# Interface edits in an antibody Fv designed against phosphoribosylglycinamide formyltransferase

The target is phosphoribosylglycinamide formyltransferase from the Terrabacteria group.

Target sequence: MTPEETAVLDRLRAVCLALPEVEERESHGEPTWFIRGKRTLAMFSSHHHGKRLGFWCPAPEGVQELRMEQDPDVFYRPPYVGVHGWLGVNLDAGPDWEDVEEIVRDAYLKVAPKTLAARLA

Starting Fv: VH: QVQLQQSGPRLVRPSQTLSLTCAISGDSVTKTGVAWSWIRQSPSRGLEWLGRTRYNREWKNEYAVSVKSRITVNPDTSRNQFTLQLNSVTPEDTALYYCARQQGWSVSYRFAYWGQGTLVTVSS VL: QSALTQPASVSGSPGQSITISCTGTSSDVVRPDLVTWYQQHPDKAPKVLLYYVYFRPSGVSSRFSGSKSGNTASLTISGLQAEDQADYHCSSPMRGNRYVFGGGTKLTVL

Predicted structure:
């Protein structure tokens, strides 16, 4: 990994691991964060194999389209999981890291068990 | 803390332009990830989102279809405020007008910060 | 007609539970779990009560809870109290970078 990719990964890792019961492990060759070891919160996307630098995350139904409408330079439909409504987030486009925290929180609220997600509020 | 303070006339004659101002403290009108909106409330229509302005490398505006032909929302970066202009008003535009900060990067687009409200009457 | 439909009024007695519905009537309304609920007392601006189905901002009582089913989001108030008498509004983003409120529900505590 390049120094730039490592810096982005370290920041995203801190954002994800700050959330309740989030664990990291490798999945499909990329760092990936899981809630209670089972529910995928986010998957890191490196520049390898033509991917954009950033992350892929679950999103509520309809949110993929809404976000892509709002800011197509930042949000995209990722390969493989995009057909299931996942959201790609391009961190080369330079979103504010406070915005990244909100995006990851939204993904958490989507996929976490009800009781666990309620602890965020 | 973010606070929104409204100003503007409370009485406007039919066919004139309604103009309101919302001054922002504790935040910047150029903050990315939020939007600056106008909402009105009347007994017959309830709460009605009118439109917003937001900054992300450039200013973008979105307006409700019902008022799109008559409305303008403008930022004023030098005074850290934003304005509503609603042209060609009729008595049906009589309402309590609010400015509000909208969370633009949250998919809920919720309004946590509201101005105090301005009751505007459109009457001869 | 709004793209979000709420009952015009609901009522309940102290200590009871009541539920207020918010139903999307247009494909342009994105999803019930993007619905935000506001409470509004007379002469006050609306206050966020719930967002993302379950989440209460700091200071909102756990008596307020949310749920969803199909195109409908619901607000439930348990242990109804006199101060719960207010107007309740749902809202949602719409396609085309727009936003909509439901028609509002007046809750009367008997």
């Amino acid at each position: 990994m390049t120094p730039e990719e490592t810096a982005v990964l370290d920041r995203l890792r801190a954002v994800c691991l700050a959330l309740p019961e989030v664990e990291e492990r490798e999945s499909h060759g990329e760092p990936t964060w899981f809630i209670r070891g089972k529910r995928t919160l986010a998957m890191f996307s490196s520049h390898h194999h033509g991917k954009r630098l950033g992350f892929w995350c679950p999103a509520p139904e309809g949110v993929q389209e809404l976000r892509m409408e709002q800011d197509p330079d930042v949000f995209y439909r990722p390969p493989y999981v995009g057909v299931h409504g996942w959201l790609g987030v391009n961190l080369d486009a330079g979103p504010d890291w406070e915005d990244v925290e909100e995006i990851v929180r939204d993904a958490y609220l989507k996929v976490a068990p009800k009781t666990l997600a309620a602890r965020l509020a | 803390q973010v606070q929104l303070q409204q100003s503007g006339p409370r009485l406007v004659r039919p066919s004139q332009t309604l103009s309101l101002t919302c001054a922002i403290s504790g935040d910047s009108v150029t903050k990315t990830g939020v939007a600056w909106s106008w909402i009105r409330q009347s007994p017959s229509r309830g709460l009605e989102w009118l439109g917003r302005t937001r900054y992300n490398r450039e200013w973008k505006n979105e307006y409700a279809v019902s008022v799109k032909s008559r409305i303008t929302v403008n930022p004023d970066t030098s005074r850290n405020q934003f304005t509503l202009q609603l042209n060609s008003v009729t008595p049906e535009d009589t309402a309590l007008y609010y400015c509000a900060r909208q969370q633009g990067w949250s998919v809920s687009y919720r309004f946590a910060y509201w101005g105090q409200g301005t009751l505007v009457t459109v009457s001869s | 007609q709004s793209a979000l439909t709420q009952p015009a009024s609901v009522s309940g007695s102290p200590g009871q539970s009541i539920t207020i519905s918010c139903t999307g009537t247009s494909s342009d309304v994105v999803r019930p779990d993007l619905v935000t609920w506001y409470q509004q007392h007379p002469d006050k601006a609306p206050k966020v009560l719930l967002y993302y189905v379950y989440f209460r901002p700091s200071g909102v009582s756990s008596r307020f809870s949310g749920s969803k089913s199909g195109n409908t989001a619901s607000l439930t108030i348990s242990g109804l109290q006199a101060e719960d008498q207010a107007d309740y509004h749902c809202s949602s983003p719409m396609r085309g970078n727009r936003y909509v409120f439901g028609g509002g529900t007046k809750l009367t505590v008997l």

All structures here are computed, and every binding outcome is a prediction from a modeled interface, not a measurement.

## CDR-L3 and CDR-H3

The first mutant, L:Met94 to Tyr, is predicted to diminish binding. (H: and L: mark the binder's heavy and light chains, target residues have no prefix, and numbering runs sequentially along each chain.) This CDR-L3 methionine only grazes Leu66, and the mutant cannot be placed reliably, so contacts do not explain the loss. The starting Fv remains the working design.

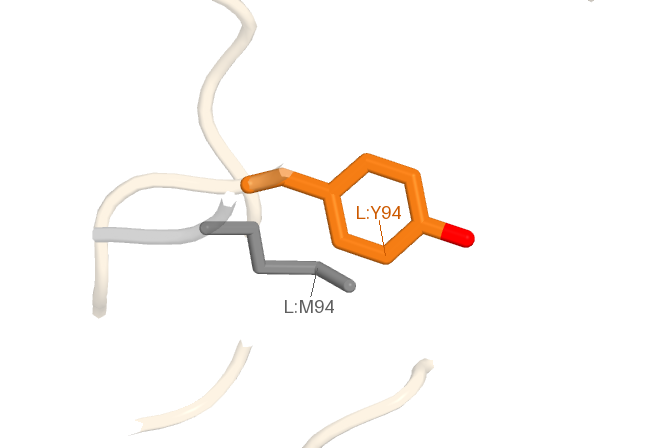
L:Met94 to Tyr, with the old side chain gray and the new one orange; target residues, blue in close-ups, are too distant to appear here. Dashes in these pictures mark polar contacts in a single prediction; the discussion ignores those that don't recur across predictions.

With H:Ser106 to Pro, predicted affinity is much lower. The CDR-H3 serine hydrogen-bonds to Glu102. Proline has neither a hydroxyl nor a backbone NH and may also distort the loop, although the mutant's pose is uncertain. Serine stays.

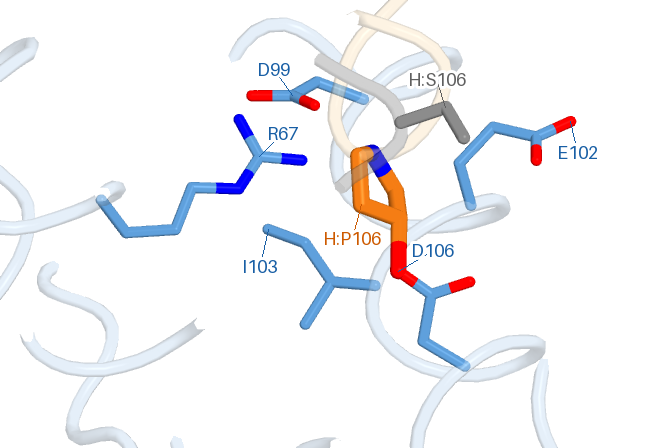
H:Ser106 to Pro, with Arg67, Glu102 and Asp106.

H:Tyr109 to Ser is less likely to bind, by the model, and is dropped. The tyrosine, also in CDR-H3, rests against Gln70. No dependable pose emerges, but serine is probably too short to cover that surface.

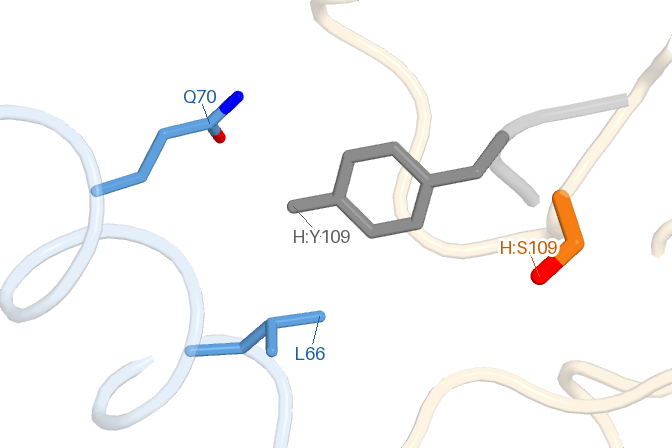
H:Tyr109 to Ser, overlaid on the earlier design's pose, with Leu66 and Gln70.

H:Val107 to His lowers predicted affinity. Valine fits against Val63 and Arg67, where a larger, more polar side chain may sit poorly. The model cannot settle on a placement for this mutant, and valine is retained.

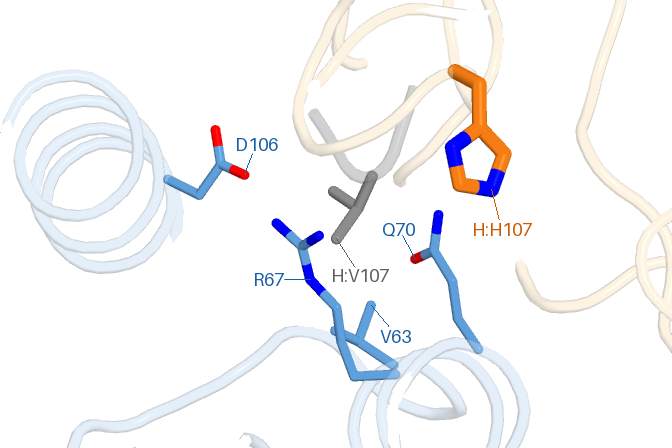
H:Val107 to His, overlaid on the earlier design's pose, with Val63 and Arg67.

## The light-chain loops and neighboring CDR-H3

L:Asp33 to Gly is predicted to diminish binding and is set aside. This CDR-L1 aspartate has no lasting target contact, and the mutant's pose is unresolved. Glycine might loosen the loop, but the contacts offer no explanation.

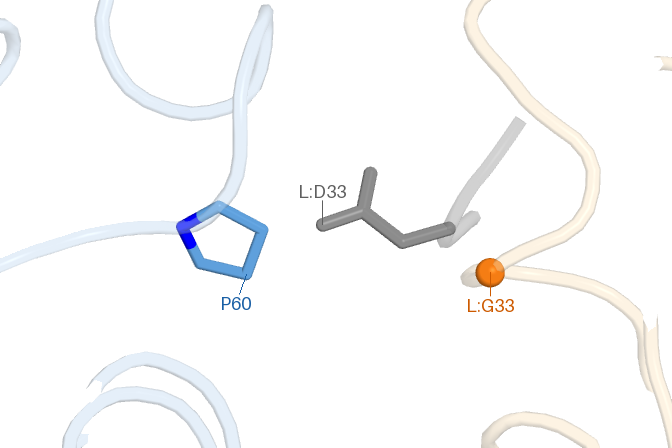
L:Asp33 to Gly, with Pro60.

A mutant combining H:Gly104 to Ala, L:Leu34 to Asn and L:Tyr52 to Ile has far lower predicted affinity. Of the original residues, only L:Tyr52 in CDR-L2 steadily engages the target, hydrogen-bonding to Asp106 and lying against Asp106 and Leu109. Losing its ring and hydroxyl could matter, but simultaneous edits and an unreliable pose leave the cause open. None is kept.

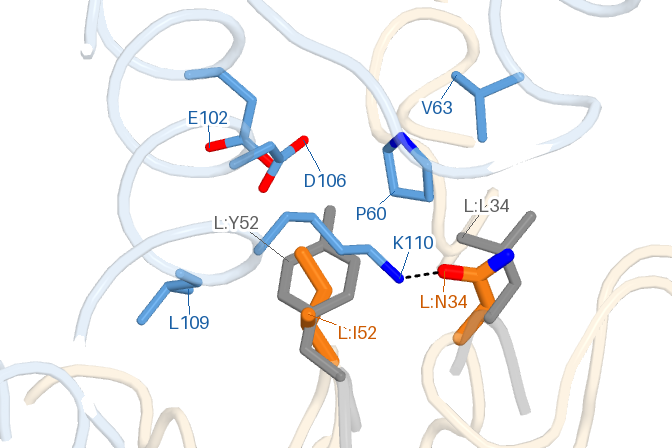
L:Tyr52 to Ile and L:Leu34 to Asn, with Val63, Asp106 and Leu109.

L:Gly96 to Ile makes the Fv less likely to bind, by the model. The glycine backbone in CDR-L3 hydrogen-bonds to Glu69. A β-branched side chain may disfavor that geometry, though there is no trustworthy pose to confirm it. The working design is unchanged.

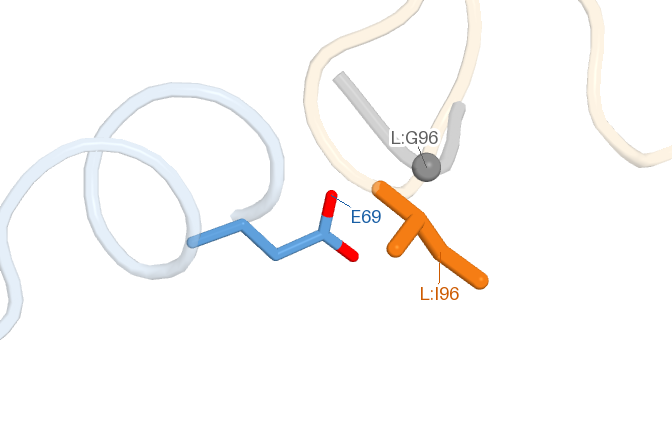
L:Gly96 to Ile, with Glu69.

Together, H:Gln103 to Arg, L:Arg31 to Ser and L:Tyr54 to Asp are predicted to boost binding greatly. Where glutamine had no stable partner, H:Arg103 in CDR-H3 forms salt bridges with Asp99 and Glu102 on an acidic helix. In CDR-L1, L:Ser31 merely brushes Glu61, giving up the arginine's packing on Pro60 and its salt bridge and hydrogen bond with Glu61. Neither L:Tyr54 nor L:Asp54 in CDR-L2 holds a target contact.

CDR-H2 contacts also shift: H:Arg54 pairs with Asp71, while H:Asn56 loses Asp71 and H:Arg57 loses Asp73. No single edit can be credited, and all three enter the working design.

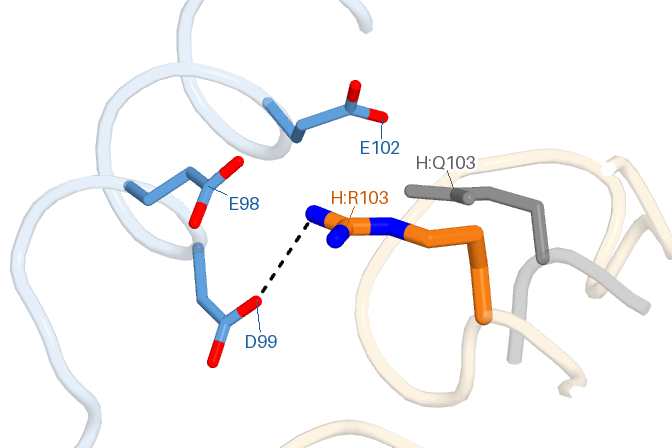
H:Gln103 to Arg, with Glu98, Asp99 and Glu102.

## The center of CDR-H3

With H:Arg103 to Leu, predicted affinity is higher, and the edit is carried forward. The salt bridges to Asp99 and Glu102 vanish, and leucine makes no consistent target contact, so local contacts do not explain the gain. Elsewhere, L:Asp54 acquires a salt bridge with Lys114, which may contribute. The arginine's charge pairing appears dispensable, perhaps because exposed salt bridges often barely repay the cost of displacing water.

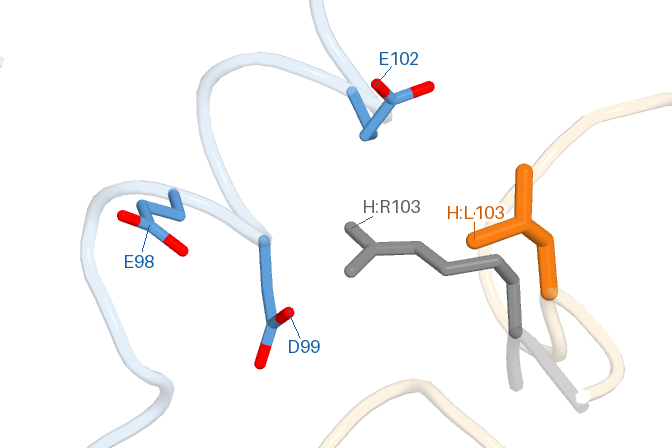
H:Arg103 to Leu, with Glu98, Asp99 and Glu102.

The combination of H:Trp105 to Lys, H:Ser106 to Asn and H:Tyr109 to Thr is predicted to diminish binding. Tryptophan hydrogen-bonds to Arg67 and Asp71 and covers a largely nonpolar patch including Val74, Phe75, Pro95 and Ile103. Lysine instead pairs with Asp96 and leans on Asp99. H:Asn106 trades serine's backbone hydrogen bond to Arg67 for packing on Gln70, and H:Thr109 loses tyrosine's hydrogen bond to Gln70. Uncovering the patch is one plausible cause, and the edits are discarded.

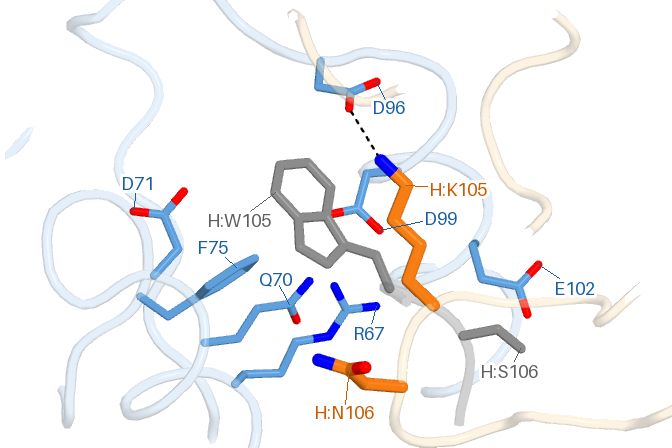
H:Trp105 to Lys and H:Ser106 to Asn, with Arg67, Gln70, Phe75 and Asp96.

A mutant with H:Ser106 to Met, L:Ser31 to Arg and L:Asp54 to Glu is far less likely to bind, by the model. Methionine lies against Arg67 and Gln70 but lacks the backbone hydrogen bond to Arg67, and neighboring H:Trp105 loses its Asp71 hydrogen bond and Val74 contact. L:Arg31 regains its salt bridge with Glu61, whereas L:Glu54, despite keeping the charge, only skims Lys114. Disturbance of either CDR-H3 or CDR-L2 could be responsible. The working design stands.

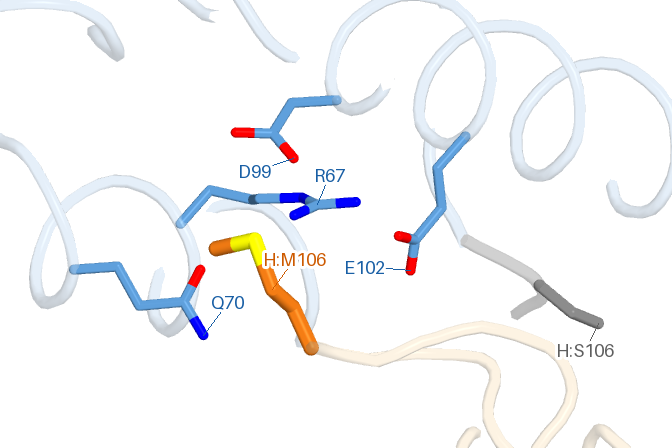
H:Ser106 to Met, with the old binder overlaid on the new pose, beside Arg67, Gln70 and Glu102.

H:Gly104 to Ile is predicted to boost binding and joins the working design. The backbone hydrogen bonds to Arg67 and Gln70 persist, and the new side chain settles against Gln70. Added packing with those bonds intact probably helps. Contacts also change farther away, where H:Asn56 gains a hydrogen bond to Asp73 and L:Asp33 approaches the like-charged Glu61.

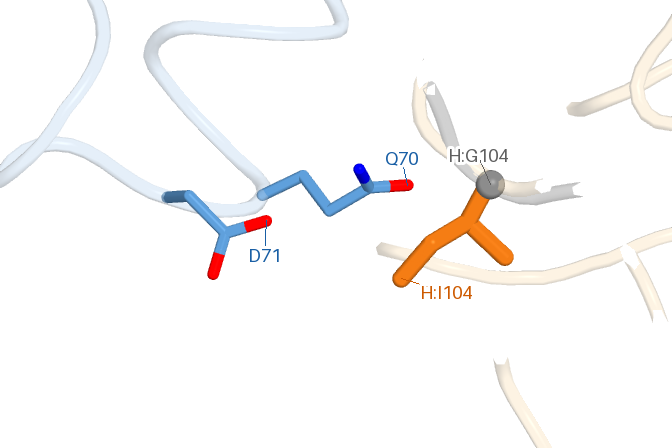
H:Gly104 to Ile, with Gln70 and Asp71.

H:Trp105 to Met leaves predicted affinity about the same. Methionine keeps contact with Phe75 and Asp99 and makes a backbone hydrogen bond to Arg67, but gives up Asp71, Val74 and Ile103. A smaller nonpolar side chain thus seems sufficient, perhaps helped by new contacts such as H:Val107 against Val63. Tryptophan is retained.

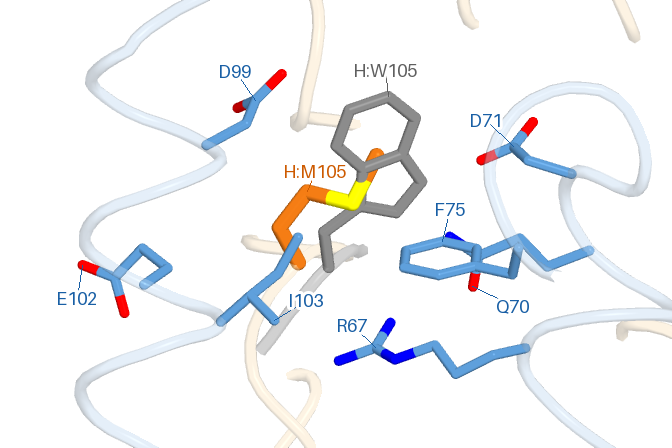
H:Trp105 to Met, with Arg67, Asp71, Phe75, Asp99 and Ile103.

## CDR-H2 with CDR-L3 and CDR-H3

H:Asn56 to Phe, H:Arg57 to Asn and L:Gly96 to Lys together make little difference to predicted binding and are not adopted. In CDR-H2, H:Phe56 exchanges hydrogen bonds to Asp71 and Asp73 for packing on Val74, Ala93, Gly94 and Pro95. H:Asn57 loses the Asp73 salt bridge, while L:Lys96 preserves the backbone bond to Glu69. New nonpolar contact may offset the lost polar bonds.

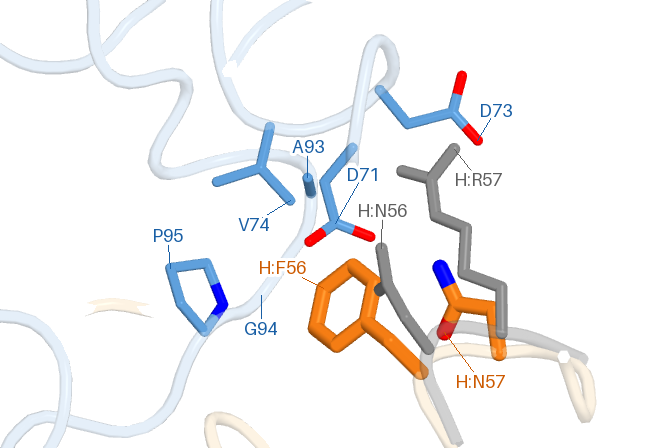
H:Asn56 to Phe and H:Arg57 to Asn, with Asp71, Asp73, Val74 and Pro95.

With H:Arg57 to Ser, H:Val107 to Lys and H:Tyr109 to Glu, predicted affinity is lower. Serine forfeits the Asp73 salt bridge. Lysine keeps the backbone bond to Asp106 but touches Leu109 in place of Pro60. Glutamate replaces a hydrogen bond to Arg67 with a salt bridge and also bonds to Gln70. Losses elsewhere may outweigh these additions: H:Lys31 parts from Asp96 and Asp99, and H:Ile104 loses its backbone bond to Gln70. The edits are left out.

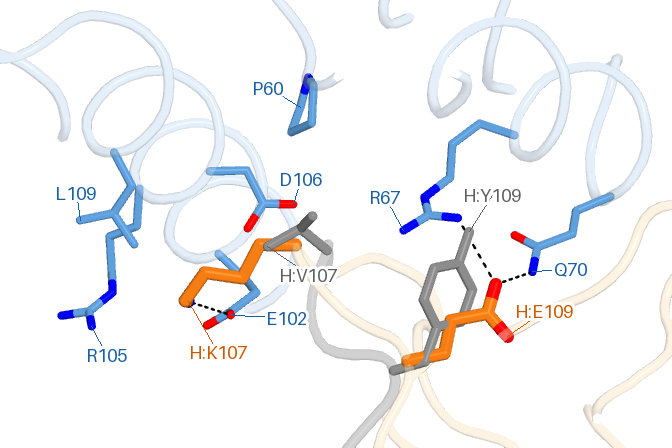
H:Val107 to Lys and H:Tyr109 to Glu, with Arg67, Gln70, Asp106 and Leu109.

## The whole interface

The best design overall carries H:Gln103 to Leu, H:Gly104 to Ile, L:Arg31 to Ser and L:Tyr54 to Asp. Its predicted affinity is far higher than the starting Fv's, and its interface is modeled with confidence.

Final Fv: VH: QVQLQQSGPRLVRPSQTLSLTCAISGDSVTKTGVAWSWIRQSPSRGLEWLGRTRYNREWKNEYAVSVKSRITVNPDTSRNQFTLQLNSVTPEDTALYYCARQLIWSVSYRFAYWGQGTLVTVSS VL: QSALTQPASVSGSPGQSITISCTGTSSDVVSPDLVTWYQQHPDKAPKVLLYYVDFRPSGVSSRFSGSKSGNTASLTISGLQAEDQADYHCSSPMRGNRYVFGGGTKLTVL

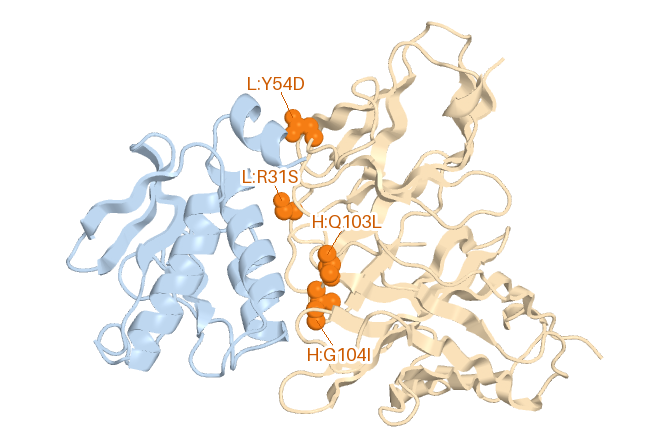
The final complex, with the target pale blue, the binder pale orange and side chains that differ from the start as orange spheres.

The predictions favor an interface centered on CDR-H3, with backbone hydrogen bonds to Arg67, Gln70 and Asp106. They prefer leucine over arginine at H:103 and isoleucine over glycine at H:104, and accept a sizable nonpolar side chain, tryptophan or methionine, at H:105 against Phe75. They also favor small, polar H:Ser106 beside Glu102, compact H:Val107 and aromatic H:Tyr109.

Around this center, the model pairs H:Lys31, H:Arg54, H:Arg57, H:Lys60, H:Arg110 and L:Arg95 with target carboxylates, and L:Asp54 with Lys114. The rings of L:Tyr52 and L:Phe55 cover Leu109. None of these surrounding positions is edited alone, so their individual weight is uncertain.

Edits to avoid, by the model, are proline at H:106, histidine at H:107, serine at H:109, glycine at L:33, tyrosine at L:94 and isoleucine at L:96. Combined edits also cast doubt on lysine at H:105 or H:107 and on larger side chains at H:106. Although the site is acidic, the predictions favor close packing with intact backbone hydrogen bonds in CDR-H3 over simply adding salt bridges.